# An antibody Fv against a YokE-like PH domain-containing protein, edit by edit

Target, a YokE-like PH domain-containing protein from Lachnospiraceae: MKVQKILLELKKNNLLDDRDIFTYATIQNAFGGAIEVIRGGVLISVCHEKLYIHRAKLDNSYGECYFEFYVSELQDVKGKAGLFGGRFSFVVNGQRYRFQLPSRANAFVDYFTKK

Starting antibody Fv, with heavy chain (HC) and light chain (LC) each numbered sequentially: VH: EVQLVQSGPELKKPGASVKVSCKASGYVFLMYDINWVRQAPGQGLEWMGWISTTEDKPTYADDFKGRFVFSLDTSVSTAYLQISSLKAEDTAVYYCERLGQPTNWGQGTLVTVSS VL: DIQVTQSPSSLSASVGDRVTITCITSTDIDDLLNWYQQKPGKVPKLLISGDGTLQPGVPSRFSGSGSGTDFTLTISSLQPEDVATYYCLQEDDGILTFGQGTKVEIK

Predicted complex (target, then binder):
Amino acid sequence: MKVQKILLELKKNNLLDDRDIFTYATIQNAFGGAIEVIRGGVLISVCHEKLYIHRAKLDNSYGECYFEFYVSELQDVKGKAGLFGGRFSFVVNGQRYRFQLPSRANAFVDYFTKK
Amino acid sequence: EVQLVQSGPELKKPGASVKVSCKASGYVFLMYDINWVRQAPGQGLEWMGWISTTEDKPTYADDFKGRFVFSLDTSVSTAYLQISSLKAEDTAVYYCERLGQPTNWGQGTLVTVSS
Amino acid sequence: DIQVTQSPSSLSASVGDRVTITCITSTDIDDLLNWYQQKPGKVPKLLISGDGTLQPGVPSRFSGSGSGTDFTLTISSLQPEDVATYYCLQEDDGILTFGQGTKVEIK
């Protein structure tokens, strides 16, 4: 699926706003094998005050919503971009969520780590 | 299994054009950017540039601004390298590389330019 | 622009020898360099990324070190399967630059 079509669908569904804060990623959480059930990638998007995490499919489209958080409830946010991939993590309700980011995810990381 | 499969070898005359394809499979294509690297016979690796799969936006090394064009068809998870006005010095193996950990490389495409 | 000087251009060593390959960058970098291996007739592969991470399946005899502009790839005990050409790769502001390569052979 073309990226422009995916972004348009996210915006139509109020899952992404005009700031275009989104990334594909892989969940890295390890809770008694729970992460192994969430195979493949996720699509992380921000619309206004909310962050959405959807299943990413092999055709690049998105599927079911795994998580929905208010951006304001993200605690201890950490992120680093890198040539061969980056890292992103935060805490919500005492639970740390960890993600492997694609290469050159600077804009996504900067949104969360710089104000 | 992650694979990058490139189109077959090309024999061209000076002044012609060539389009090399790089078809990705086994992963969410929009999660990773694509590097292009060439290697002339008996020579070292030379970075040509990369293309952002989410932005559909190329970046070229200085020596490759002009006759070299990177493009995508995300609907079939494929990256393309087009070279116009071929010169004898363009004779090389052309590689696509998925940036990540681990990296994945196409098998290379030999382009031979001779009179 | 960014230049990377790799040395030596080739070397020959015995099995079990300690081998070092050096790259000098034209600008200071904060991390280590990336290192690639290309065995004869094969596609290149990443050995060590600039954050110091040894890639999956790469033997522990490979290590990267250095700081500022001077960086070294070390093979602590050369093995026959390590015959290859090695390249460093510098990233600076989205521009990548390979070293010229070091061909490693067994005596």

Every structure, contact and ranking described here was computed; no binding was measured.

## 1. HC V28S, HC M31Y, LC L89Y

The first variant carried two edits in CDR-H1 and one in CDR-L3. In the starting design, which served as the first template, HC Val28 lay against the target's Tyr24, Ala56, Leu58 and Asn60. HC Met31 covered Tyr24 and Ala25, while LC Leu89 only grazed Leu83 and Phe84.

The variant ranked far lower than the template in predicted binding. The model placed none of the three new residues reliably, so their contacts can't be read. Replacing greasy Val28 with small, polar Ser probably weakened the hold on a largely nonpolar patch, but the other two edits may share the blame.

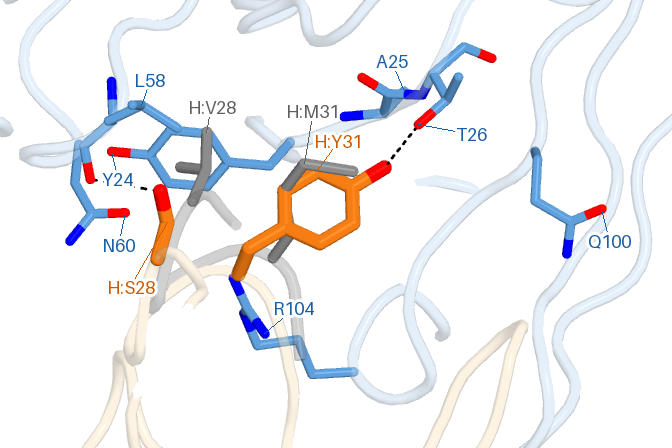
Close-up of HC V28S and M31Y, with old side chains in gray, new ones in orange and target residues including Tyr24, Ala25, Leu58 and Asn60 in blue. Here and below, any dashes link polar atoms that lie close in one sampled model; the text goes by what most predictions agree on, which may be fewer bonds.

## 2. HC L30M, HC G100F

HC Leu30, in CDR-H1, touched the target's Val3, Tyr24 and Asn60, and its backbone hydrogen-bonded to Asn60. HC Gly100, in CDR-H3, had only a marginal contact with Phe84.

This variant ranked higher than the template, and both edits were carried forward. Met30 kept the Asn60 bond and reached Gln4 and Ile6, giving up Val3. Phe100 settled against Phe84, Gly85, Gln100 and Pro102. The whole binder moved slightly, bringing HC Met31 and Tyr32 onto Pro102. The likeliest reason is that Phe supplied a broad nonpolar surface where Gly had no side chain, though the two edits were not separated.

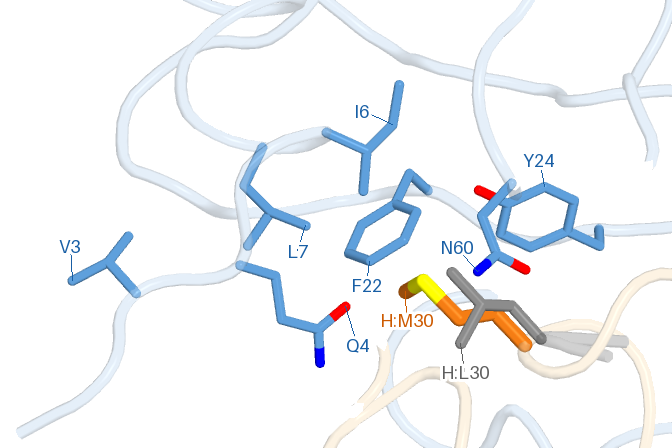
Close-up of HC L30M beside target residues Val3, Gln4, Ile6, Tyr24 and Asn60.

## 3. HC G26L, HC F29L, HC Y32F

All three edits fell in CDR-H1. In the new template, HC Gly26 came close to the target's Leu58 without much contact, HC Phe29 hydrogen-bonded to Asn60 through its backbone, and HC Tyr32 rested on Pro102.

The predicted ranking dropped far below the template's. No dependable placement remained for any of the edited residues, so the contacts don't show which one did the damage. F29L and Y32F both kept a nonpolar character, which makes the size of the drop harder to explain.

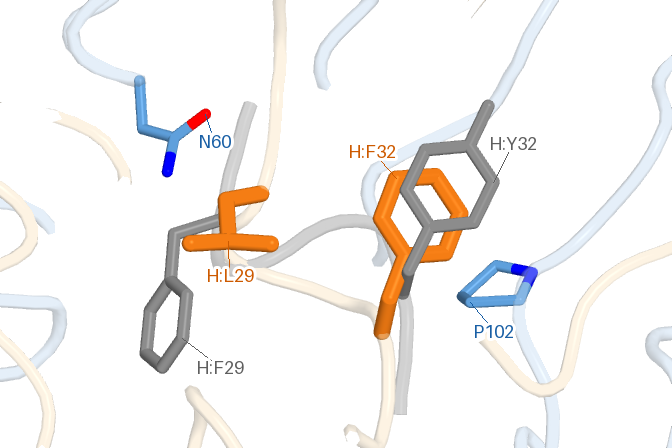
Close-up of HC F29L and Y32F near target residues Asn60 and Pro102.

## 4. HC T54D, HC L99G

HC Thr54, in CDR-H2, sat against the target's Phe22 and hydrogen-bonded to Ser103. HC Leu99, in CDR-H3, covered Leu83 and Phe84.

With both changed, the variant ranked far lower, and the template stood. Neither new residue was placed with confidence. Gly99 had no side chain to cover Leu83 and Phe84, which probably hurt, but Asp54 also put a charge beside Phe22, and the two effects can't be separated.

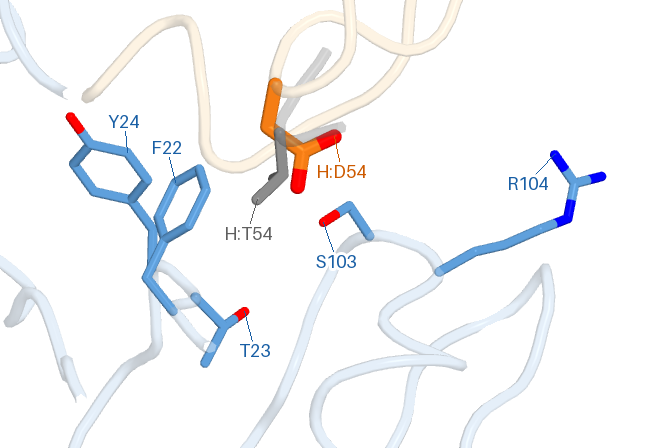
Close-up of HC T54D among target residues Phe22, Thr23, Tyr24, Ser103 and Arg104.

## 5. HC E55Y, HC F100I

The side chain of HC Glu55, in CDR-H2, hydrogen-bonded to the target's Ala107 backbone. HC Phe100 was the residue introduced in the second variant, lying on Phe84, Gly85, Gln100 and Pro102.

Again the variant ranked far lower than the template. Tyr55 did find partners, touching Phe22 and hydrogen-bonding to its backbone and to Thr23. Ile100, however, kept only Pro102, and HC Met31 and Asp33 lost hydrogen bonds to Ser103 and to the Arg104 backbone. Ile is smaller than Phe and not aromatic, so it probably covered this surface less well.

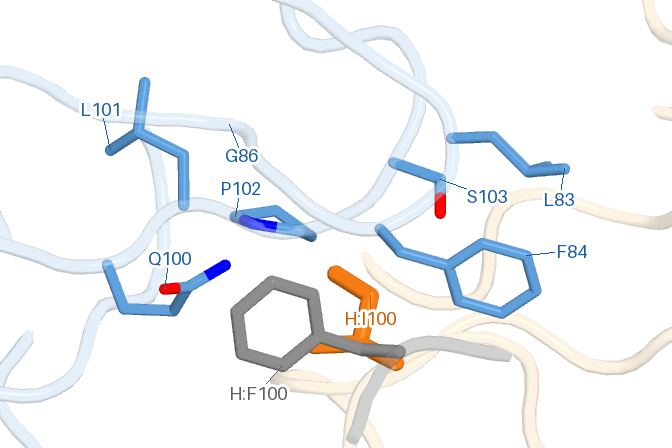
Close-up of HC F100I with target residues Leu83, Phe84, Gln100, Leu101 and Pro102.

## 6. HC E55L, HC Q101Y, LC L89I

HC Glu55 still held the Ala107 backbone. The side chain of HC Gln101, in CDR-H3, hydrogen-bonded to the backbone of the target's Phe84, and LC Leu89 now lay against that same Phe84.

Predicted binding ranked far lower. Leu55 turned to Phe22, Tyr101 made only slight contact with Phe84, and Ile89 had no lasting partner. LC Glu91 gained a bond to the Leu83 backbone, evidently too little to compensate. Leu can't hydrogen-bond through its side chain, so the link to Ala107 was necessarily lost; how much that mattered beside the other two edits is unknown.

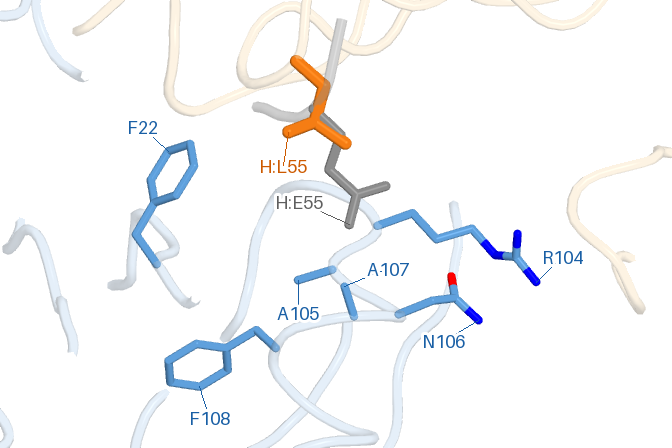
Close-up of HC E55L near target residues Phe22, Arg104, Asn106 and Ala107.

## 7. HC L99Y, LC N34L, LC G94Y

HC Leu99 covered the target's Leu83 and Phe84, LC Asn34 in CDR-L1 also touched Phe84, and LC Gly94 in CDR-L3 skirted Leu83 and Arg104.

The result ranked far lower than the template. Tyr99 kept Leu83 but lost Phe84. Leu34 stayed on Phe84, and Tyr94 hydrogen-bonded to Asn106. Nearby, HC Gln101 dropped its bond to the Phe84 backbone and LC Leu89 came away from Phe84. Tyr is bulkier than Leu and carries a polar hydroxyl, so it may have fitted this nonpolar site poorly.

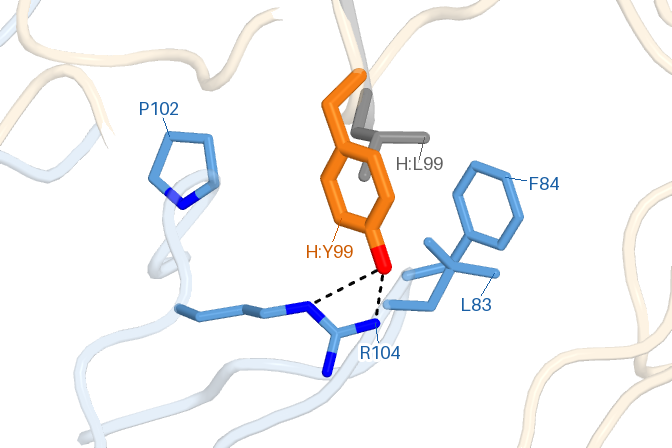
Close-up of HC L99Y with target residues Leu83, Phe84, Pro102 and Arg104.

## 8. HC V28L, HC F100H, LC D93E

HC Val28 was in contact with the target's Tyr24, Leu58 and Asn60, and HC Phe100 with Phe84, Gly85, Gln100 and Pro102. LC Asp93, in CDR-L3, formed a salt bridge with Arg104.

This one, too, ranked far lower. The binder shifted, leaving Leu28 and His100 with only light contacts, and Glu93 lost the salt bridge despite keeping the charge. HC Phe29 also gave up its backbone bond to Asn60. His is aromatic but more polar than Phe, which probably suited the nonpolar surface less, though the other edits may have contributed.

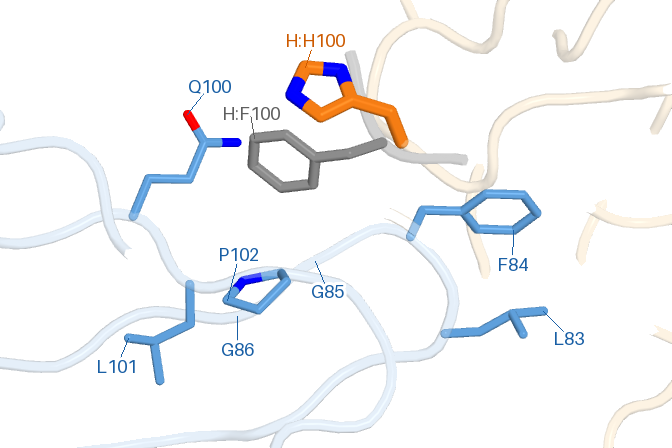
Close-up of HC F100H with target residues Leu83, Phe84, Gly85, Gln100 and Pro102.

## 9. HC L99Y, LC N34S, LC G94N

L99Y was tried again at the same three positions, with different light-chain partners. The old residues had the contacts described for the seventh variant: HC Leu99 on the target's Leu83 and Phe84, LC Asn34 on Phe84, and LC Gly94 at the edge of Leu83 and Arg104.

The variant ranked lower than the template, a plain drop rather than a large one. Tyr99 and Ser34 made only faint contacts, while Asn94 gained a hydrogen bond to Arg104. Three light-chain leucines, Leu46, Leu89 and Leu96, lost contacts with Phe84 or Leu83. Tyr99 was common to both failures, consistent with a poor fit there, but neither variant tested it alone.

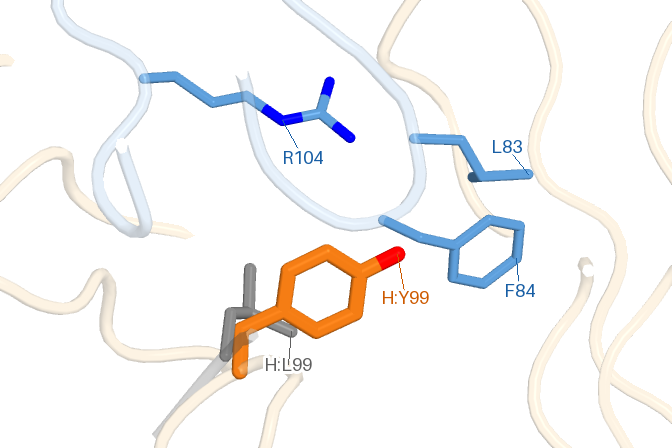
Close-up of HC L99Y with target residues Leu83, Phe84 and Arg104.

## 10. HC F100S, LC D31T, LC L96A

HC Phe100 kept its place on the target's Phe84, Gly85, Gln100 and Pro102. LC Asp31, in CDR-L1, formed a salt bridge with Lys80, and LC Leu96, in CDR-L3, lay against Leu83.

The variant ranked far lower in the predictions. Ser100 hardly met Phe84, and Thr31 and Ala96 had no stable contact with the target. The binder shifted as well, and HC Met31 lost its hold on Pro102 and Ser103. Each edit removed either nonpolar surface or a charge, so all three may have contributed.

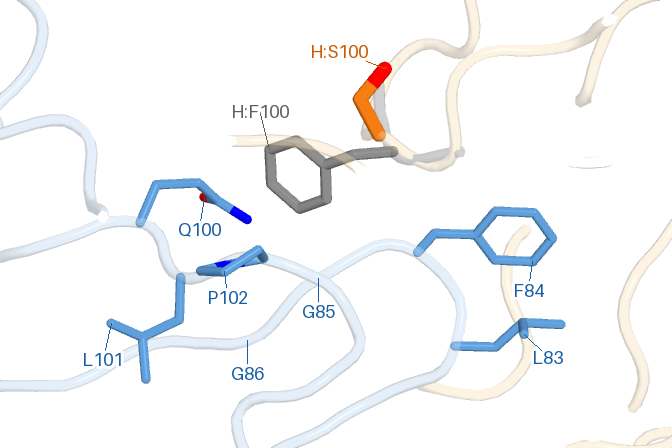
Close-up of HC F100S with target residues Leu83, Phe84, Gln100, Leu101 and Pro102.

## 11. HC D33N, HC L99I

HC Asp33, in CDR-H1, hydrogen-bonded to the target's Ser103 and to the backbone of Arg104. HC Leu99 still covered Leu83 and Phe84.

Here the variant ranked higher than the template, and both edits were carried forward. Ile99 kept both of its partners. Asn33 lost the hydrogen bonds and only skimmed Leu83, Pro102 and Ser103, while HC Met31 picked up Ala25 and Thr26. HC Trp50 let go of Arg104. On balance, the contacts don't explain the gain; they show only that a nonpolar side chain at 99 was retained.

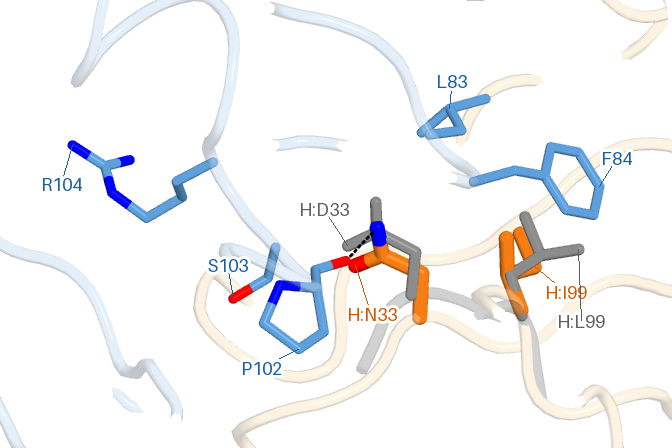
Close-up of HC D33N and L99I with target residues Leu83, Phe84, Pro102, Ser103 and Arg104.

## 12. HC Y27D, HC D56N

HC Tyr27, in CDR-H1, was a peripheral neighbor of the target's Leu58, and HC Asp56, in CDR-H2, of Lys2.

Small as those contacts were, the variant ranked far lower than the template, with neither new residue placed reliably. Asp27 set a charge near nonpolar Leu58, and Asn56 removed one near positively charged Lys2. Either change could plausibly be unfavorable, but the lost contacts alone seem too slight to explain so large a fall.

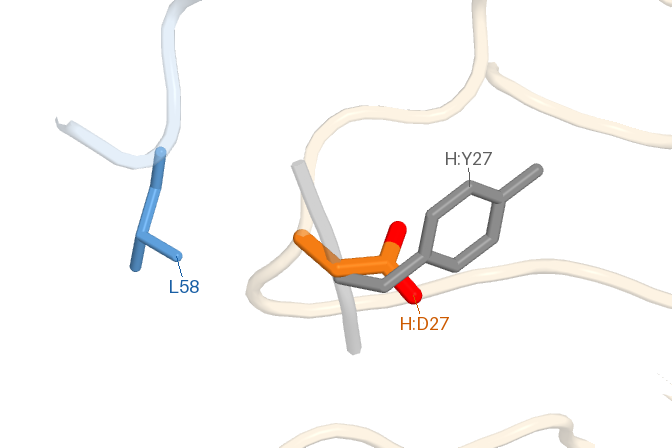
Close-up of HC Y27D near target residue Leu58.

## 13. HC M30L, LC D31G, LC E91D

HC Met30 touched the target's Val3, Ile6, Tyr24 and Asn60, with its backbone bonded to Asn60. LC Asp31 paired with Lys80. LC Glu91, in CDR-L3, lay on Gly82 and Leu83 and hydrogen-bonded to the Leu83 backbone.

The variant ranked far lower. Leu30 lost only Ile6 and kept the backbone bond. Gly31 left Lys80 unpaired, and Asp91 exchanged its Leu83 backbone bond for a salt bridge with Arg104. The salt bridge between LC Asp51 and Arg87 disappeared too. Loss of negative charge opposite Lys80 is a likely contributor, since Gly has no side chain to replace it.

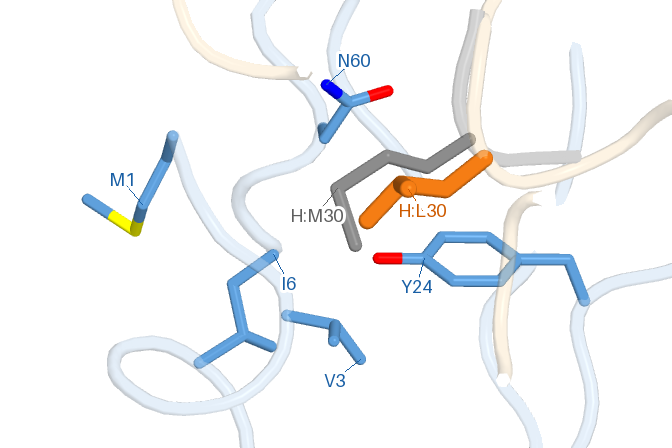
Close-up of HC M30L with target residues Met1, Val3, Ile6, Tyr24 and Asn60.

## 14. HC V28I, HC M30L, LC S49L

M30L returned with new partners. HC Val28 met the target's Tyr24, Leu58 and Asn60, and HC Met30 had the contacts just described. LC Ser49, a framework residue, had no lasting contact.

This variant ranked higher than the template, and all three edits were carried forward. Ile28 added Ala56 and Lys57 to its partners, Leu30 again lost only Ile6, and Leu49 came just within reach of Phe84. Ile is larger than Val but similarly branched, which may explain the better cover at 28. The result also showed that M30L could be accommodated, pointing to the light-chain edits as the likelier problem in the thirteenth variant.

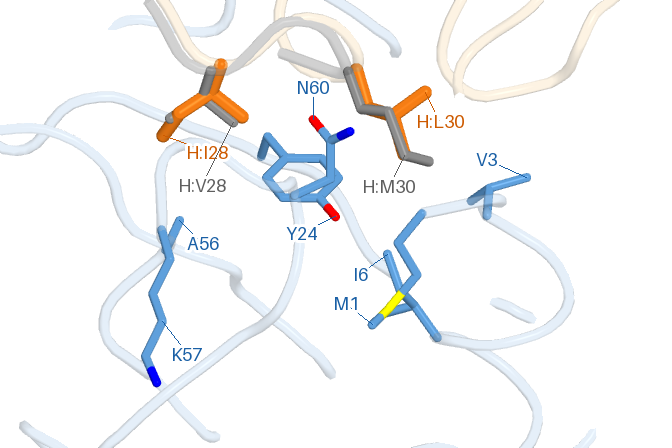
Close-up of HC V28I and M30L with target residues Val3, Ile6, Tyr24, Ala56, Lys57 and Asn60.

## 15. HC N33D, LC D51S

N33D restored the original residue at a position where Asn had only light contact with the target's Leu83, Pro102 and Ser103. LC Asp51, in CDR-L2, formed a salt bridge with Arg87.

The pair ranked far lower, and no reliable placement survived for either residue. Earlier templates had accommodated Asp33, so losing the negative charge opposite Arg87 is the more likely cause, though the surroundings of residue 33 had changed since then.

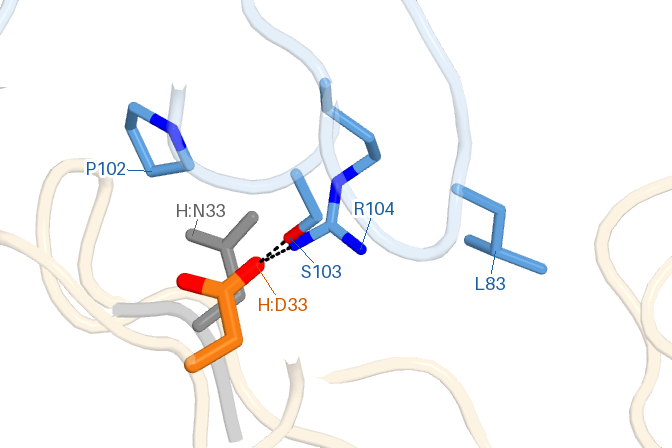
Close-up of HC N33D with target residues Leu83, Pro102, Ser103 and Arg104.

## 16. HC Y27D, HC L30Y, LC G94P

HC Tyr27 was still at the margin of the target's Leu58, and LC Gly94 at that of Leu83. HC Leu30 touched Val3, Tyr24 and Asn60, and bonded to Asn60 through its backbone.

Predicted binding ranked far lower than the template, and none of the new residues had a trustworthy position. Y27D had now failed in two different combinations, which fits a charge being unwelcome near Leu58. Tyr30 and Pro94 remain equally possible causes.

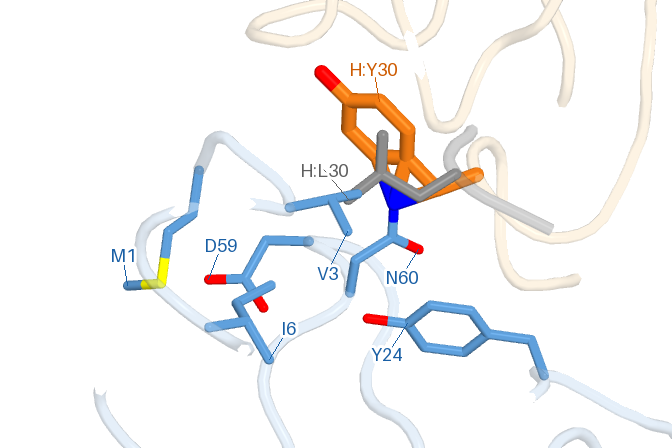
Close-up of HC L30Y with target residues Val3, Ile6, Tyr24, Asp59 and Asn60.

## 17. HC F29Y, LC L96Y

HC Phe29 bonded to the target's Asn60 through its backbone, and LC Leu96 covered Leu83 and Phe84.

The variant ranked far lower, even though the edited sites looked intact. Tyr29 kept the backbone bond, and Tyr96 kept both partners while adding a hydrogen bond to the Leu83 backbone. The losses lay elsewhere: HC Thr54 dropped Ser103, and HC Phe100 came away from Leu101 and Pro102. Nothing in the local contacts explains why.

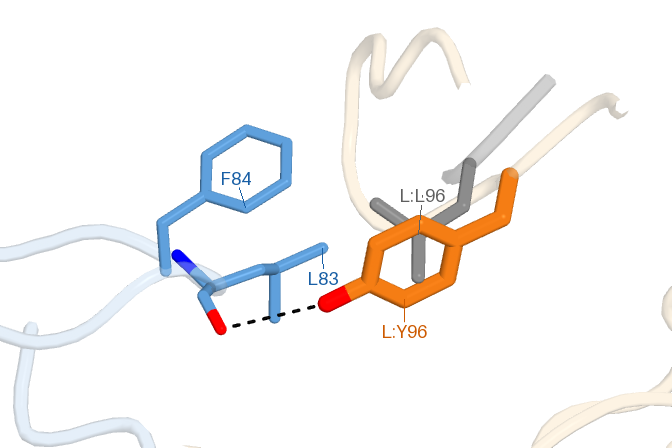
Close-up of LC L96Y with target residues Leu83 and Phe84.

## The final design

The template from the fourteenth variant was the overall best, and it ranked far higher than the start in predicted binding. It differed from the start by HC V28I, D33N, L99I and G100F, and LC S49L; HC residue 30 had gone from Leu to Met and back.

Final antibody Fv, HC and LC: VH: EVQLVQSGPELKKPGASVKVSCKASGYIFLMYNINWVRQAPGQGLEWMGWISTTEDKPTYADDFKGRFVFSLDTSVSTAYLQISSLKAEDTAVYYCERIFQPTNWGQGTLVTVSS VL: DIQVTQSPSSLSASVGDRVTITCITSTDIDDLLNWYQQKPGKVPKLLILGDGTLQPGVPSRFSGSGSGTDFTLTISSLQPEDVATYYCLQEDDGILTFGQGTKVEIK

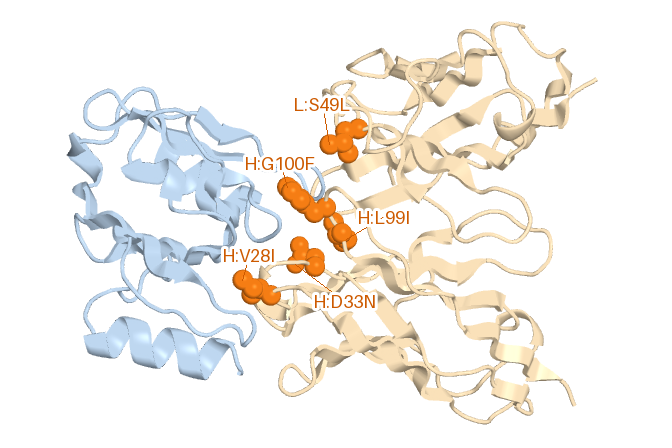
The whole final complex, with the target in pale blue, the binder in pale orange and the side chains that differ from the start as orange spheres.

## What this target wants from a binder

The predictions favored a nonpolar core with charged contacts around it. At its center were the target's Leu83, Phe84 and Pro102. HC 100 favored Phe: Ile, His and Ser all ranked far lower, always alongside other edits. HC 99 favored Leu or Ile, while variants with Tyr or Gly there did worse. LC 89 and 96 did best as Leu.

CDR-H1 covered a second patch around Tyr24, Leu58 and Asn60. HC 28 favored Val or, better, Ile over Ser or Leu, and HC 30 accepted Leu or Met. HC Phe29 was best left alone, as both replacements came with large drops, even where its backbone bond survived.

At the rim, the predictions favored keeping acids opposite the target's basic residues: LC Asp31 for Lys80 and LC Asp51 for Arg87. HC Glu55, which paired with Arg104 in the final model, also seemed worth keeping.

The edits to avoid were a charge at HC 27, polar or small residues at HC 100, and the loss of those light-chain acids. Most of these lessons come from combined edits, so single changes would be the natural next test. New contacts alone were a poor guide, since several variants gained hydrogen bonds and still ranked lower.